Mutations in a minibinder against a Ligilactobacillus agilis transposase

The target was a PD-(D/E)XK nuclease family transposase from Ligilactobacillus agilis, possibly a single domain of it: MLCTNENGDQFNVELQMVDEHNLAQRSRYYHALITNNMLAAGVDYQALRETWVIFLCAFDYLGLGLASDYFQMLSHYADHHALGDGSHTVVLNAKGNWSEVNDELKGIFS

The starting design was a 72-residue, three-helix minibinder: QSEWNMRLENLMRNVGEFFEEYEADEDERRIFESKLEAIEAAMESGSSDSPRLLLRAATALAELMAEVVQRQ

The two are predicted to dock like this:
Amino acid sequence: MLCTNENGDQFNVELQMVDEHNLAQRSRYYHALITNNMLAAGVDYQALRETWVIFLCAFDYLGLGLASDYFQMLSHYADHHALGDGSHTVVLNAKGNWSEVNDELKGIFS
Amino acid sequence: QSEWNMRLENLMRNVGEFFEEYEADEDERRIFESKLEAIEAAMESGSSDSPRLLLRAATALAELMAEVVQRQ
Repeated sequence: MLCTNENGDQFNVELQMVDEHNLAQRSRYYHALITNNMLAAGVDYQALRETWVIFLCAFDYLGLGLASDYFQMLSHYADHHALGDGSHTVVLNAKGNWSEVNDELKGIFS
Repeated sequence: QSEWNMRLENLMRNVGEFFEEYEADEDERRIFESKLEAIEAAMESGSSDSPRLLLRAATALAELMAEVVQRQ
């Protein structure tokens, strides 16, 4: 489900019932598809807005047991300093450990 | 824009199939529909706070999914 806010940021929410072992690639594809729609109007790269891909999963994709996880581009050598490209991927895991993380802490993850 | 409408339709269908597969009762369906409405409201608001609102709504839905999935 794709949505745009007042700032032009775009959000894609996907429900995944079955692990097809391609979630990371699908995230990359969705970010690229959304970004390409922004550039198709001849827009300067500096005008690109944020892209959010949010997966609701009935499976534990990485086997880490995390109820929620967040991914962005980070510098490998500079203490994981964010690149700041505006791409955000969130994985919400229905098989994760929700008993140790209350809803308020999960909602602060932004 | 037609691709966006197809993805919204697919999300709603997958949600319905999820609750049919896990045989959710009427109360669980009602709670689930409420959380889905919160996701829709967050997306439609268009406010600058929408990423935060959307994440809260999606997190609440995922927690409900976890309760259904883990009761097996």

All structures and reported effects on binding came from computation, not experiment.

At the starting site, binder helix 3 lay across hydrophobic strand residues of the target (F11, V13, W52, I54, V90, L92) and reached its loop residues A94 through W98. Helix 1 met target M1, L2, L15, M17 and Y30, while helix 2 contributed M43. Each mutant was made from the working design, meaning the best so far. Mutations always refer to the binder.

Mutant 1. D25->T changed a loop residue that had no steady contact with the target. With it in place, the target was predicted to be engaged about as well as by the starting design, which was kept. The threonine made no steady contact either, which probably explains the indifference, although binder P51 lost its packing against target W52.

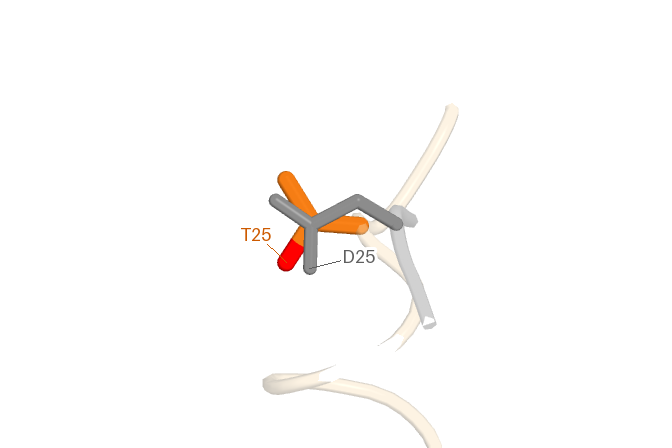
D25->T, with no target residue near enough to draw; close-ups show the old side chain in gray, the new one in orange and target residues in blue. The close-ups each come from a single predicted structure, whose polar contacts are dashed; the discussion ignores those that don't recur across predictions.

Mutant 2. E3->Y + I39->W + V69->Y put an aromatic residue in each helix. E3 had grazed target L33, I39 had grazed target M1, and V69 had packed against target K95. Judged against the working design, the modelled hold on the target was far looser. No reliable pose emerged, so crowding by the large rings was only a guess, and no single mutation could be blamed.

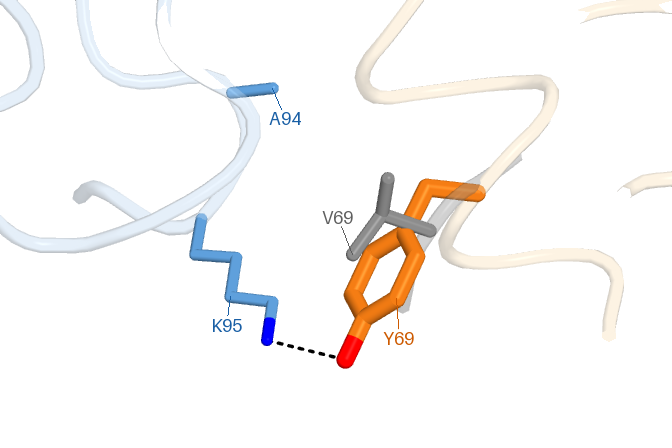
V69->Y beside target A94 and K95.

Mutant 3. A58->L + A66->E enlarged two alanines of helix 3. A58 had lightly touched target I54, L56 and L92, and A66 had rested on target A94 and W98. This mutant was expected to bind far less avidly than the working design. Its placement was uncertain, but extra bulk over the strands or a carboxylate against the tryptophan could each have been costly.

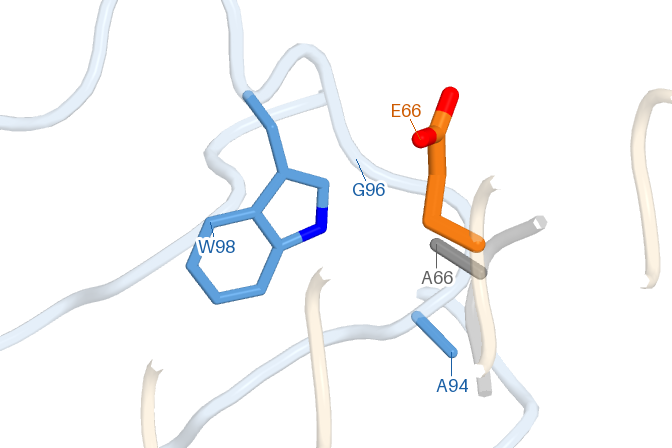
A66->E beside target A94, G96 and W98.

Mutant 4. L55->H replaced a helix 3 leucine that packed against target V90. The mutation was expected to weaken the complex and was dropped. There was no trustworthy pose to inspect, though a polar imidazole would plausibly suit this hydrophobic spot less well than leucine.

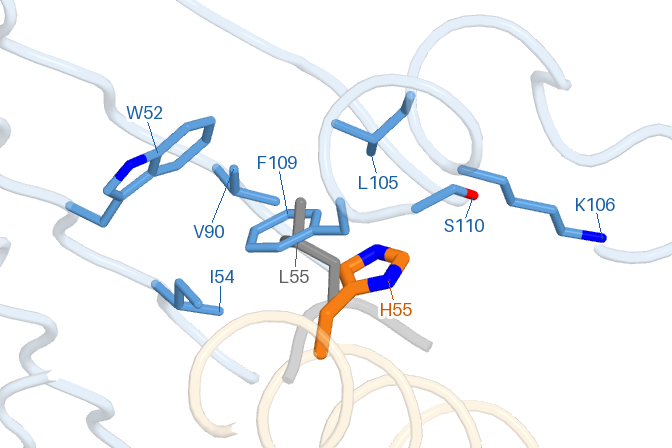
L55->H among target W52, I54, V90, L105 and F109.

Mutant 5. R7->N + S50->A + L54->V shortened three side chains. R7 in helix 1 had packed on target Y30. In helix 3, S50 had brushed target N5 and F11, and L54 had covered target F11, V13 and I54. Once these were made, the predicted interaction was greatly strengthened, and this became the working design. Binder N7 had no steady contact, but A50, V54 and M43 all packed on target F11. Binder E21 and M65 gained target M17 and L56 respectively, while L11 and V15 left target L15. Small nonpolar groups may have seated better around the F11 ring, though the mutations were not tested separately.

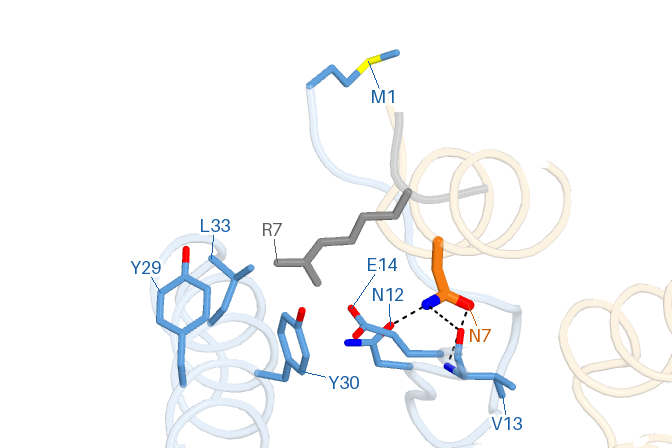
R7->N near target N12, V13, E14, Y30 and L33.

Mutant 6. P51->G removed a proline early in helix 3 that packed on target F11 and W52. With glycine in place, the target was predicted to be engaged less well than by the working design. G51 only skimmed target F11 and F109, and binder A50 and V54 lost F11 too. The proline ring probably both filled the space by these aromatics and steadied the start of the helix.

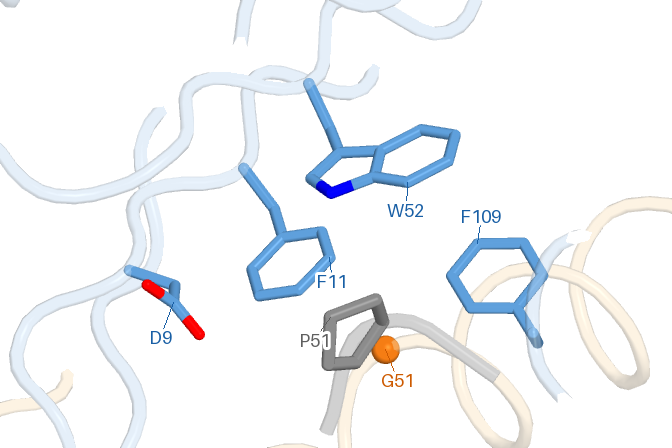
P51->G near target F11, W52 and F109.

Mutant 7. P51->L + R56->I + E63->D all lay in helix 3. P51 had packed on target F11 and W52, R56 had no steady contact, and E63 had lain against target W98. The computed hold was far looser than the working design's. Yet L51 and D63 kept those partners, and I56 added target I108 and F109, so the contacts did not explain the result. Losing the proline's rigidity was one possibility, consistent with mutant 6.

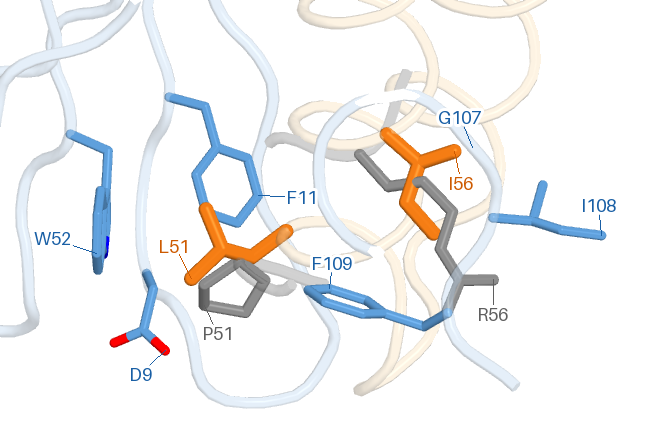
P51->L and R56->I near target F11, W52, I108 and F109.

Mutant 8. W4->Q + E63->R altered helices 1 and 3. In the working design, W4 had packed on target T4, and E63 on target W98. The mutant was expected to bind more avidly and became the working design. Q4 lightly touched target E6 and D9 through F11. R63 kept the W98 packing and hydrogen-bonded to the backbone of target W98 and V101. Binder E3 gained a hydrogen bond to target N37, and P51 reached target F109. Arginine can donate to backbone carbonyls as glutamate cannot, a likely benefit, although W4->Q may have contributed.

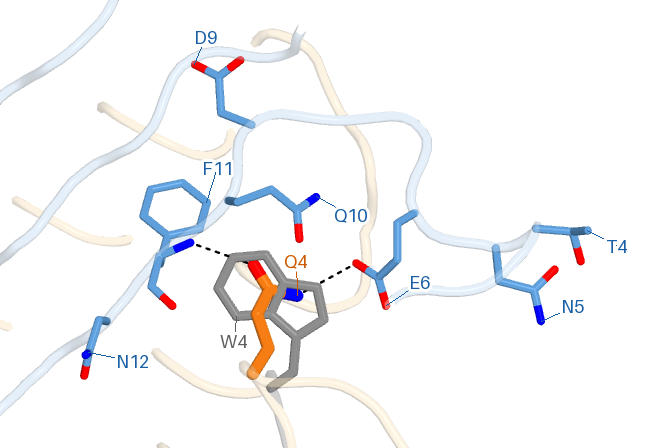
W4->Q near target T4, E6, D9, Q10 and F11.

Mutant 9. A62->V enlarged a helix 3 alanine seated on target L92 and W98. This was expected to weaken the complex and was not kept. Valine additionally touched target L56, N93 and A94, but helix 1 suffered: binder E3 and N14 lost their hydrogen bonds to target N37 and the L15 backbone, and N7 came off target N12. The larger side chain probably propped the binder away from its best fit.

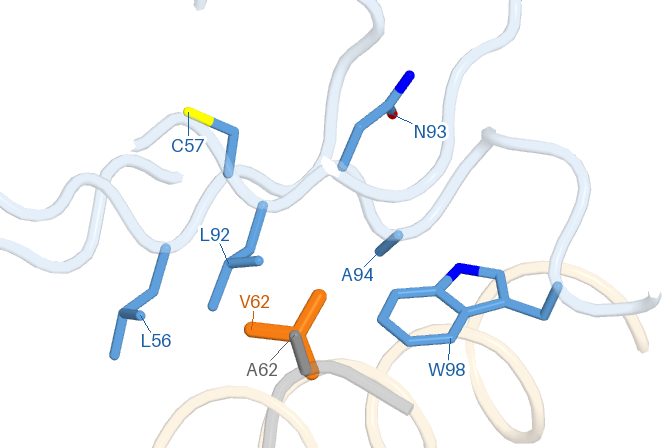
A62->V among target L56, L92, N93, A94 and W98.

Mutant 10. E21->F replaced a helix 1 glutamate that packed on target M17. Once it was made, the predicted interaction was roughly preserved, and the working design stood. Phenylalanine met the same methionine, while binder N14 stopped packing on target L15. Greater hydrophobicity apparently bought little at this position.

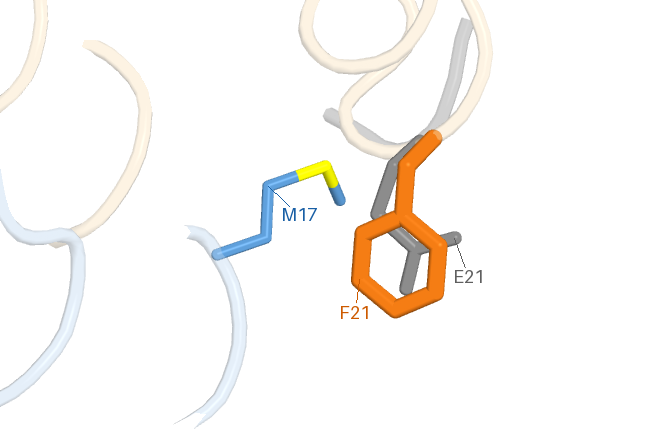
E21->F beside target M17.

Mutant 11. V15->I + R52->W changed a helix 1 residue in slight contact with target L15 and a helix 3 residue packed on target F109. With both in place, modelled engagement was far worse than for the working design. I15 packed on L15, and the new tryptophan on target D103, K106 and F109. However, binder N7 lost the hydrogen bond it had by then formed with target N12, and L11 left target V13. New packing on target M1 evidently did not compensate for a disturbed helix 1.

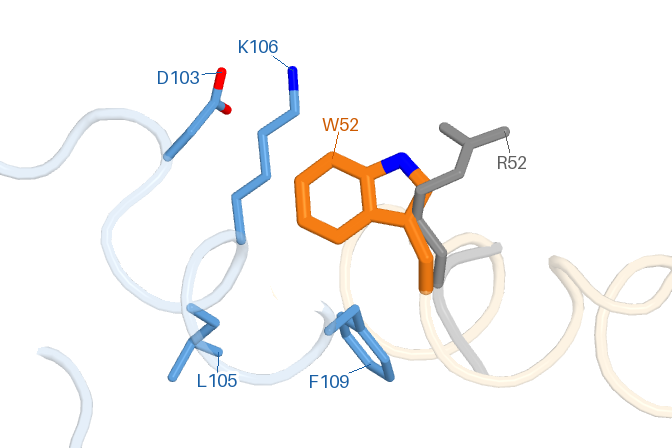
R52->W near target D103, L105, K106 and F109.

Mutant 12. A62->M put a long, flexible side chain where alanine had met target L92 and W98. Against the working design, the predicted hold was far looser. Methionine reached the same extra residues as valine had, but the pose shifted, and binder E3 and N7 lost their hydrogen bonds to target N37 and N12. As another single mutation, it supported the inference that this site had room for little beyond a methyl group.

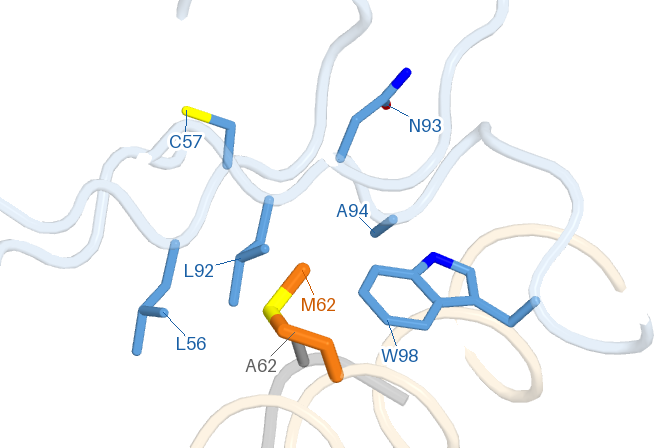
A62->M among target L56, L92, N93, A94 and W98.

Mutant 13. E3->P + K35->R + A62->L involved every helix. E3 had packed on target L33 and hydrogen-bonded to target N37, K35 had no steady contact, and A62 had sat on target L92 and W98. The mutant was expected to bind far less avidly than the working design. P3 only grazed target M1 and N37, and R35 stayed clear. L62 spread onto target L56, N93 and A94, while binder R63 lost its bond to the W98 backbone. Crowding at 62 fitted the earlier results, but proline might also have distorted helix 1.

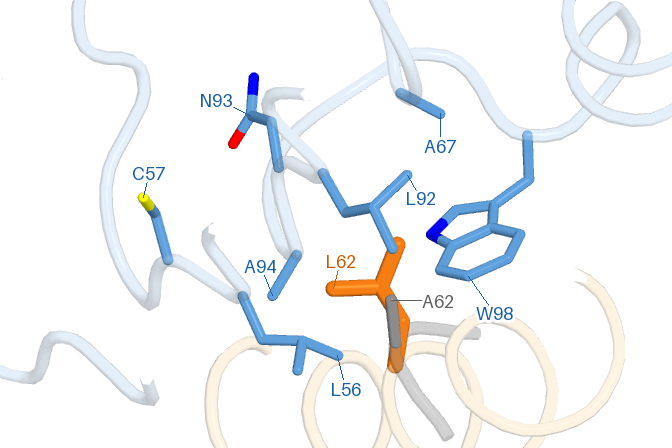
A62->L among target L56, L92, N93, A94 and W98.

Mutant 14. Q1->K + A50->I changed the N-terminal residue, which brushed target M1, and the alanine packed on target F11. The pair was expected to weaken the complex greatly and was discarded. K1 made no steady contact. I50 still met F11, but binder M43 lost that ring and P51 lost target D9. Isoleucine may have crowded its neighbors, though its effect was not isolated.

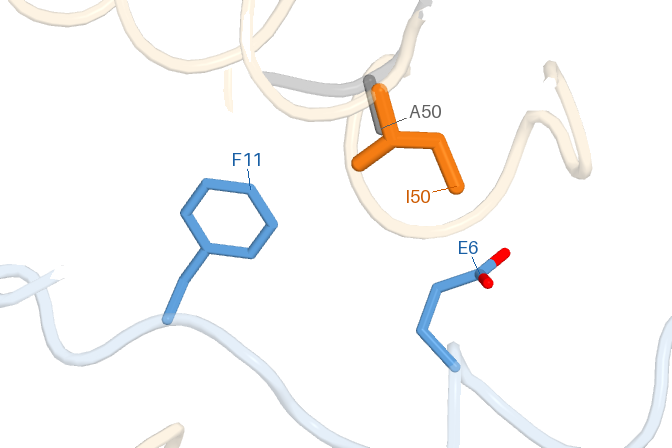
A50->I beside target E6 and F11.

Mutant 15. S2->Y + A58->Y replaced two small residues. S2 had barely reached target M1 and L2, and A58 had skimmed target I54, L56 and L92. Once both were made, the computed interaction was severely undermined. Y2 packed on target L33 and N37 and hydrogen-bonded to the latter, while Y58 packed on target V13 and L56. The pose shifted and binder N7 lost target N12, suggesting that the rings were accommodated only by moving the binder.

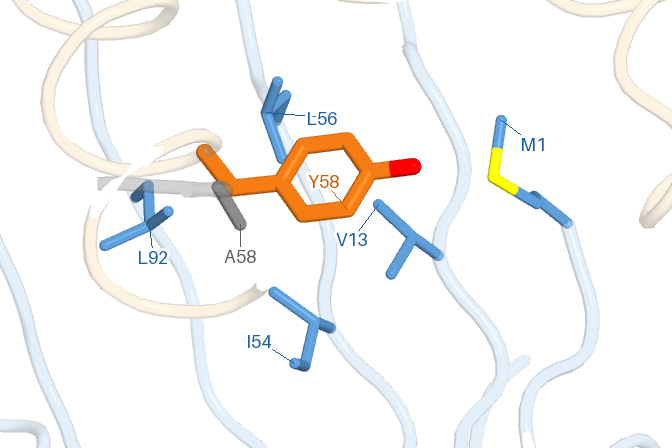
A58->Y among target V13, I54, L56 and L92.

Mutant 16. L11->H + R52->N + V69->Q replaced residues packed on target V13, F109 and K95, respectively. With these in place, the target was predicted to be engaged far worse than by the working design. In a shifted pose, H11 lay on target M1 and L15, N52 kept F109, and Q69 hydrogen-bonded to the backbone of target A58. Binder E3 and N7 lost their hydrogen bonds. Making two hydrophobic contact residues polar was a plausible cause.

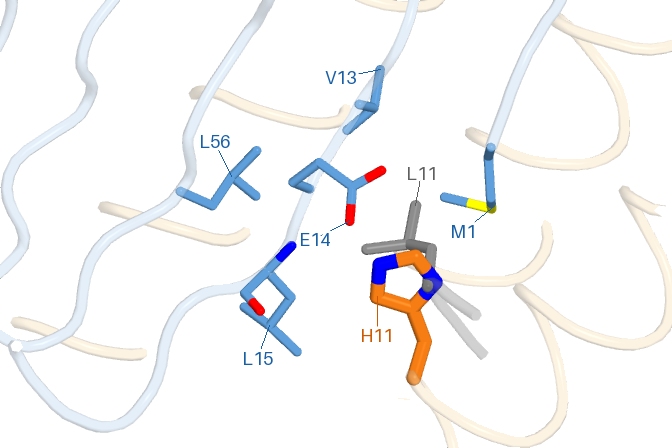
L11->H near target M1, V13, E14, L15 and L56.

Mutant 17. N14->H + A58->L changed a helix 1 asparagine that packed on target L15 and bonded to its backbone, along with the alanine over target I54, L56 and L92. The modelled hold was far looser than the working design's. H14 scarcely touched L15, L58 packed on target V13 and I54, and binder N7 lost target N12. Like mutants 3 and 15, this suggested limited room at 58, but each carried a second mutation.

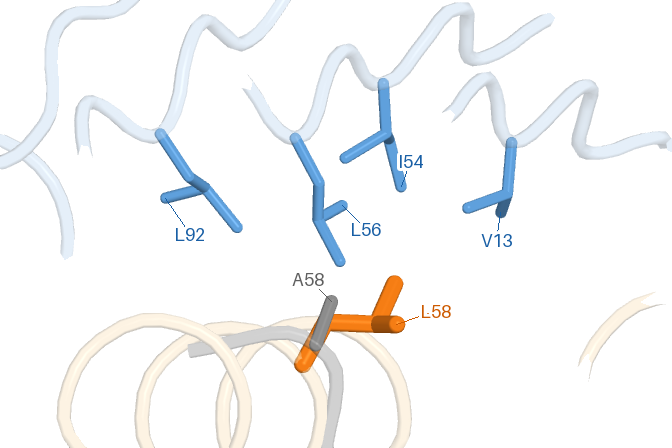
A58->L among target V13, I54, L56 and L92.

Mutant 18. Q1->E + S2->T + F18->L changed three lightly engaged residues. Q1 had brushed target M1, S2 target M1 and L2, and F18 in helix 1 target L15 and M17. The mutant was expected to bind less avidly than the working design. L18 packed on M17, but E1 and T2 had no steady contacts, and binder E3 and N7 lost their hydrogen bonds. The start of helix 1 may have loosened, though which mutation mattered was unclear.

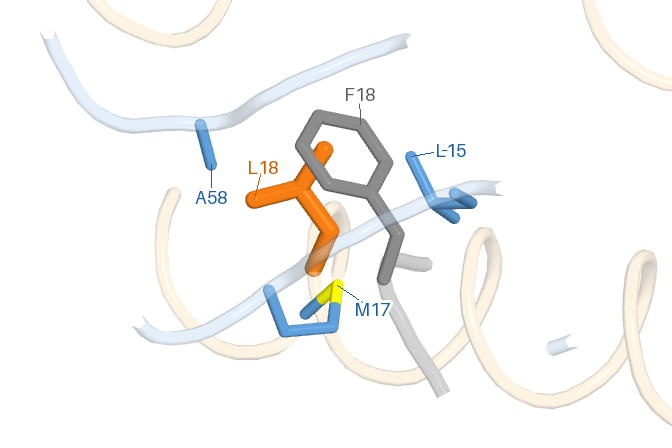
F18->L near target L15, M17 and A58.

Mutant 19. E3->I replaced the helix 1 glutamate that packed on target L33 and hydrogen-bonded to target N37. This was expected to strengthen the complex and was carried forward. Isoleucine packed on both residues without the hydrogen bond. A compact aliphatic side chain probably suited L33 better than a charged one, so losing that bond in earlier mutants may have been a symptom of poor seating and not the cause.

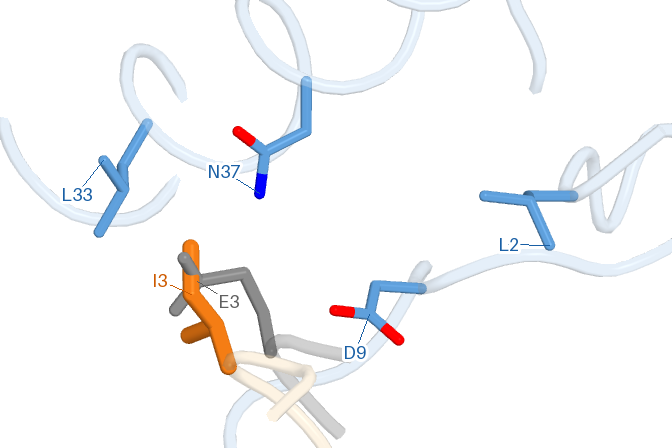
E3->I near target L2, D9, L33 and N37.

Mutant 19 was the best design overall, carrying E3->I + W4->Q + R7->N + S50->A + L54->V + E63->R. Its interface was confidently modelled, and its predicted binding was far better than that of the start.

Final sequence: QSIQNMNLENLMRNVGEFFEEYEADEDERRIFESKLEAIEAAMESGSSDAPRLVLRAATALARLMAEVVQRQ

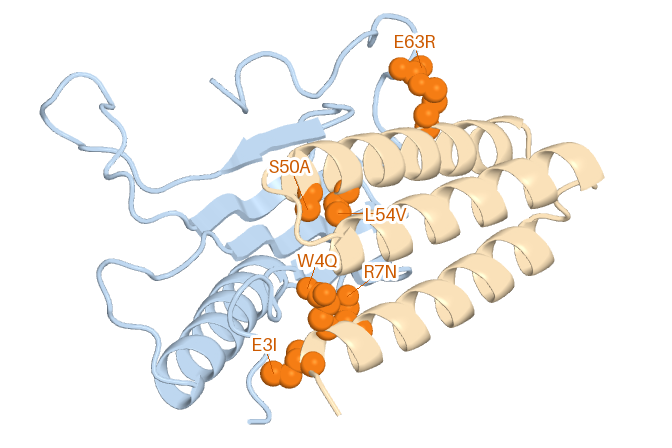
The final complex, with the target pale blue, the binder pale orange and side chains that differ from the start as orange spheres.

The predictions favored a close-fitting, mostly nonpolar helix 3. Binder A50, P51 and V54, with M43 from helix 2, surrounded target F11. Binder L55 covered target V90, L105 and F109, while A62, M65 and A66 lay over target L56, L92, A94 and W98. Single mutations supported alanine at 62, proline at 51 and, without a reliable mutant pose, leucine at 55. The case for small residues at 50, 58 and 66 rested on combined mutations.

In helix 1, the predictions favored isoleucine at 3 against target L33 and N37, and the best design kept hydrophobic L11 and F18 along target V13 through M17. Its polar contacts mostly addressed the target backbone: binder Q4 bonded to F11, N7 to V13 as well as to N12, R63 to W98 and V101, and Q70 to A94 and G96. Positions 21 and 25 each tolerated the substitution tried.

The changes to avoid, on these predictions, were added bulk at 62 and probably 58, loss of the proline at 51, and polar replacements on the hydrophobic face. Larger side chains often touched more of the target while lowering predicted binding, so the better guide was whether helices 1 and 3 both stayed seated.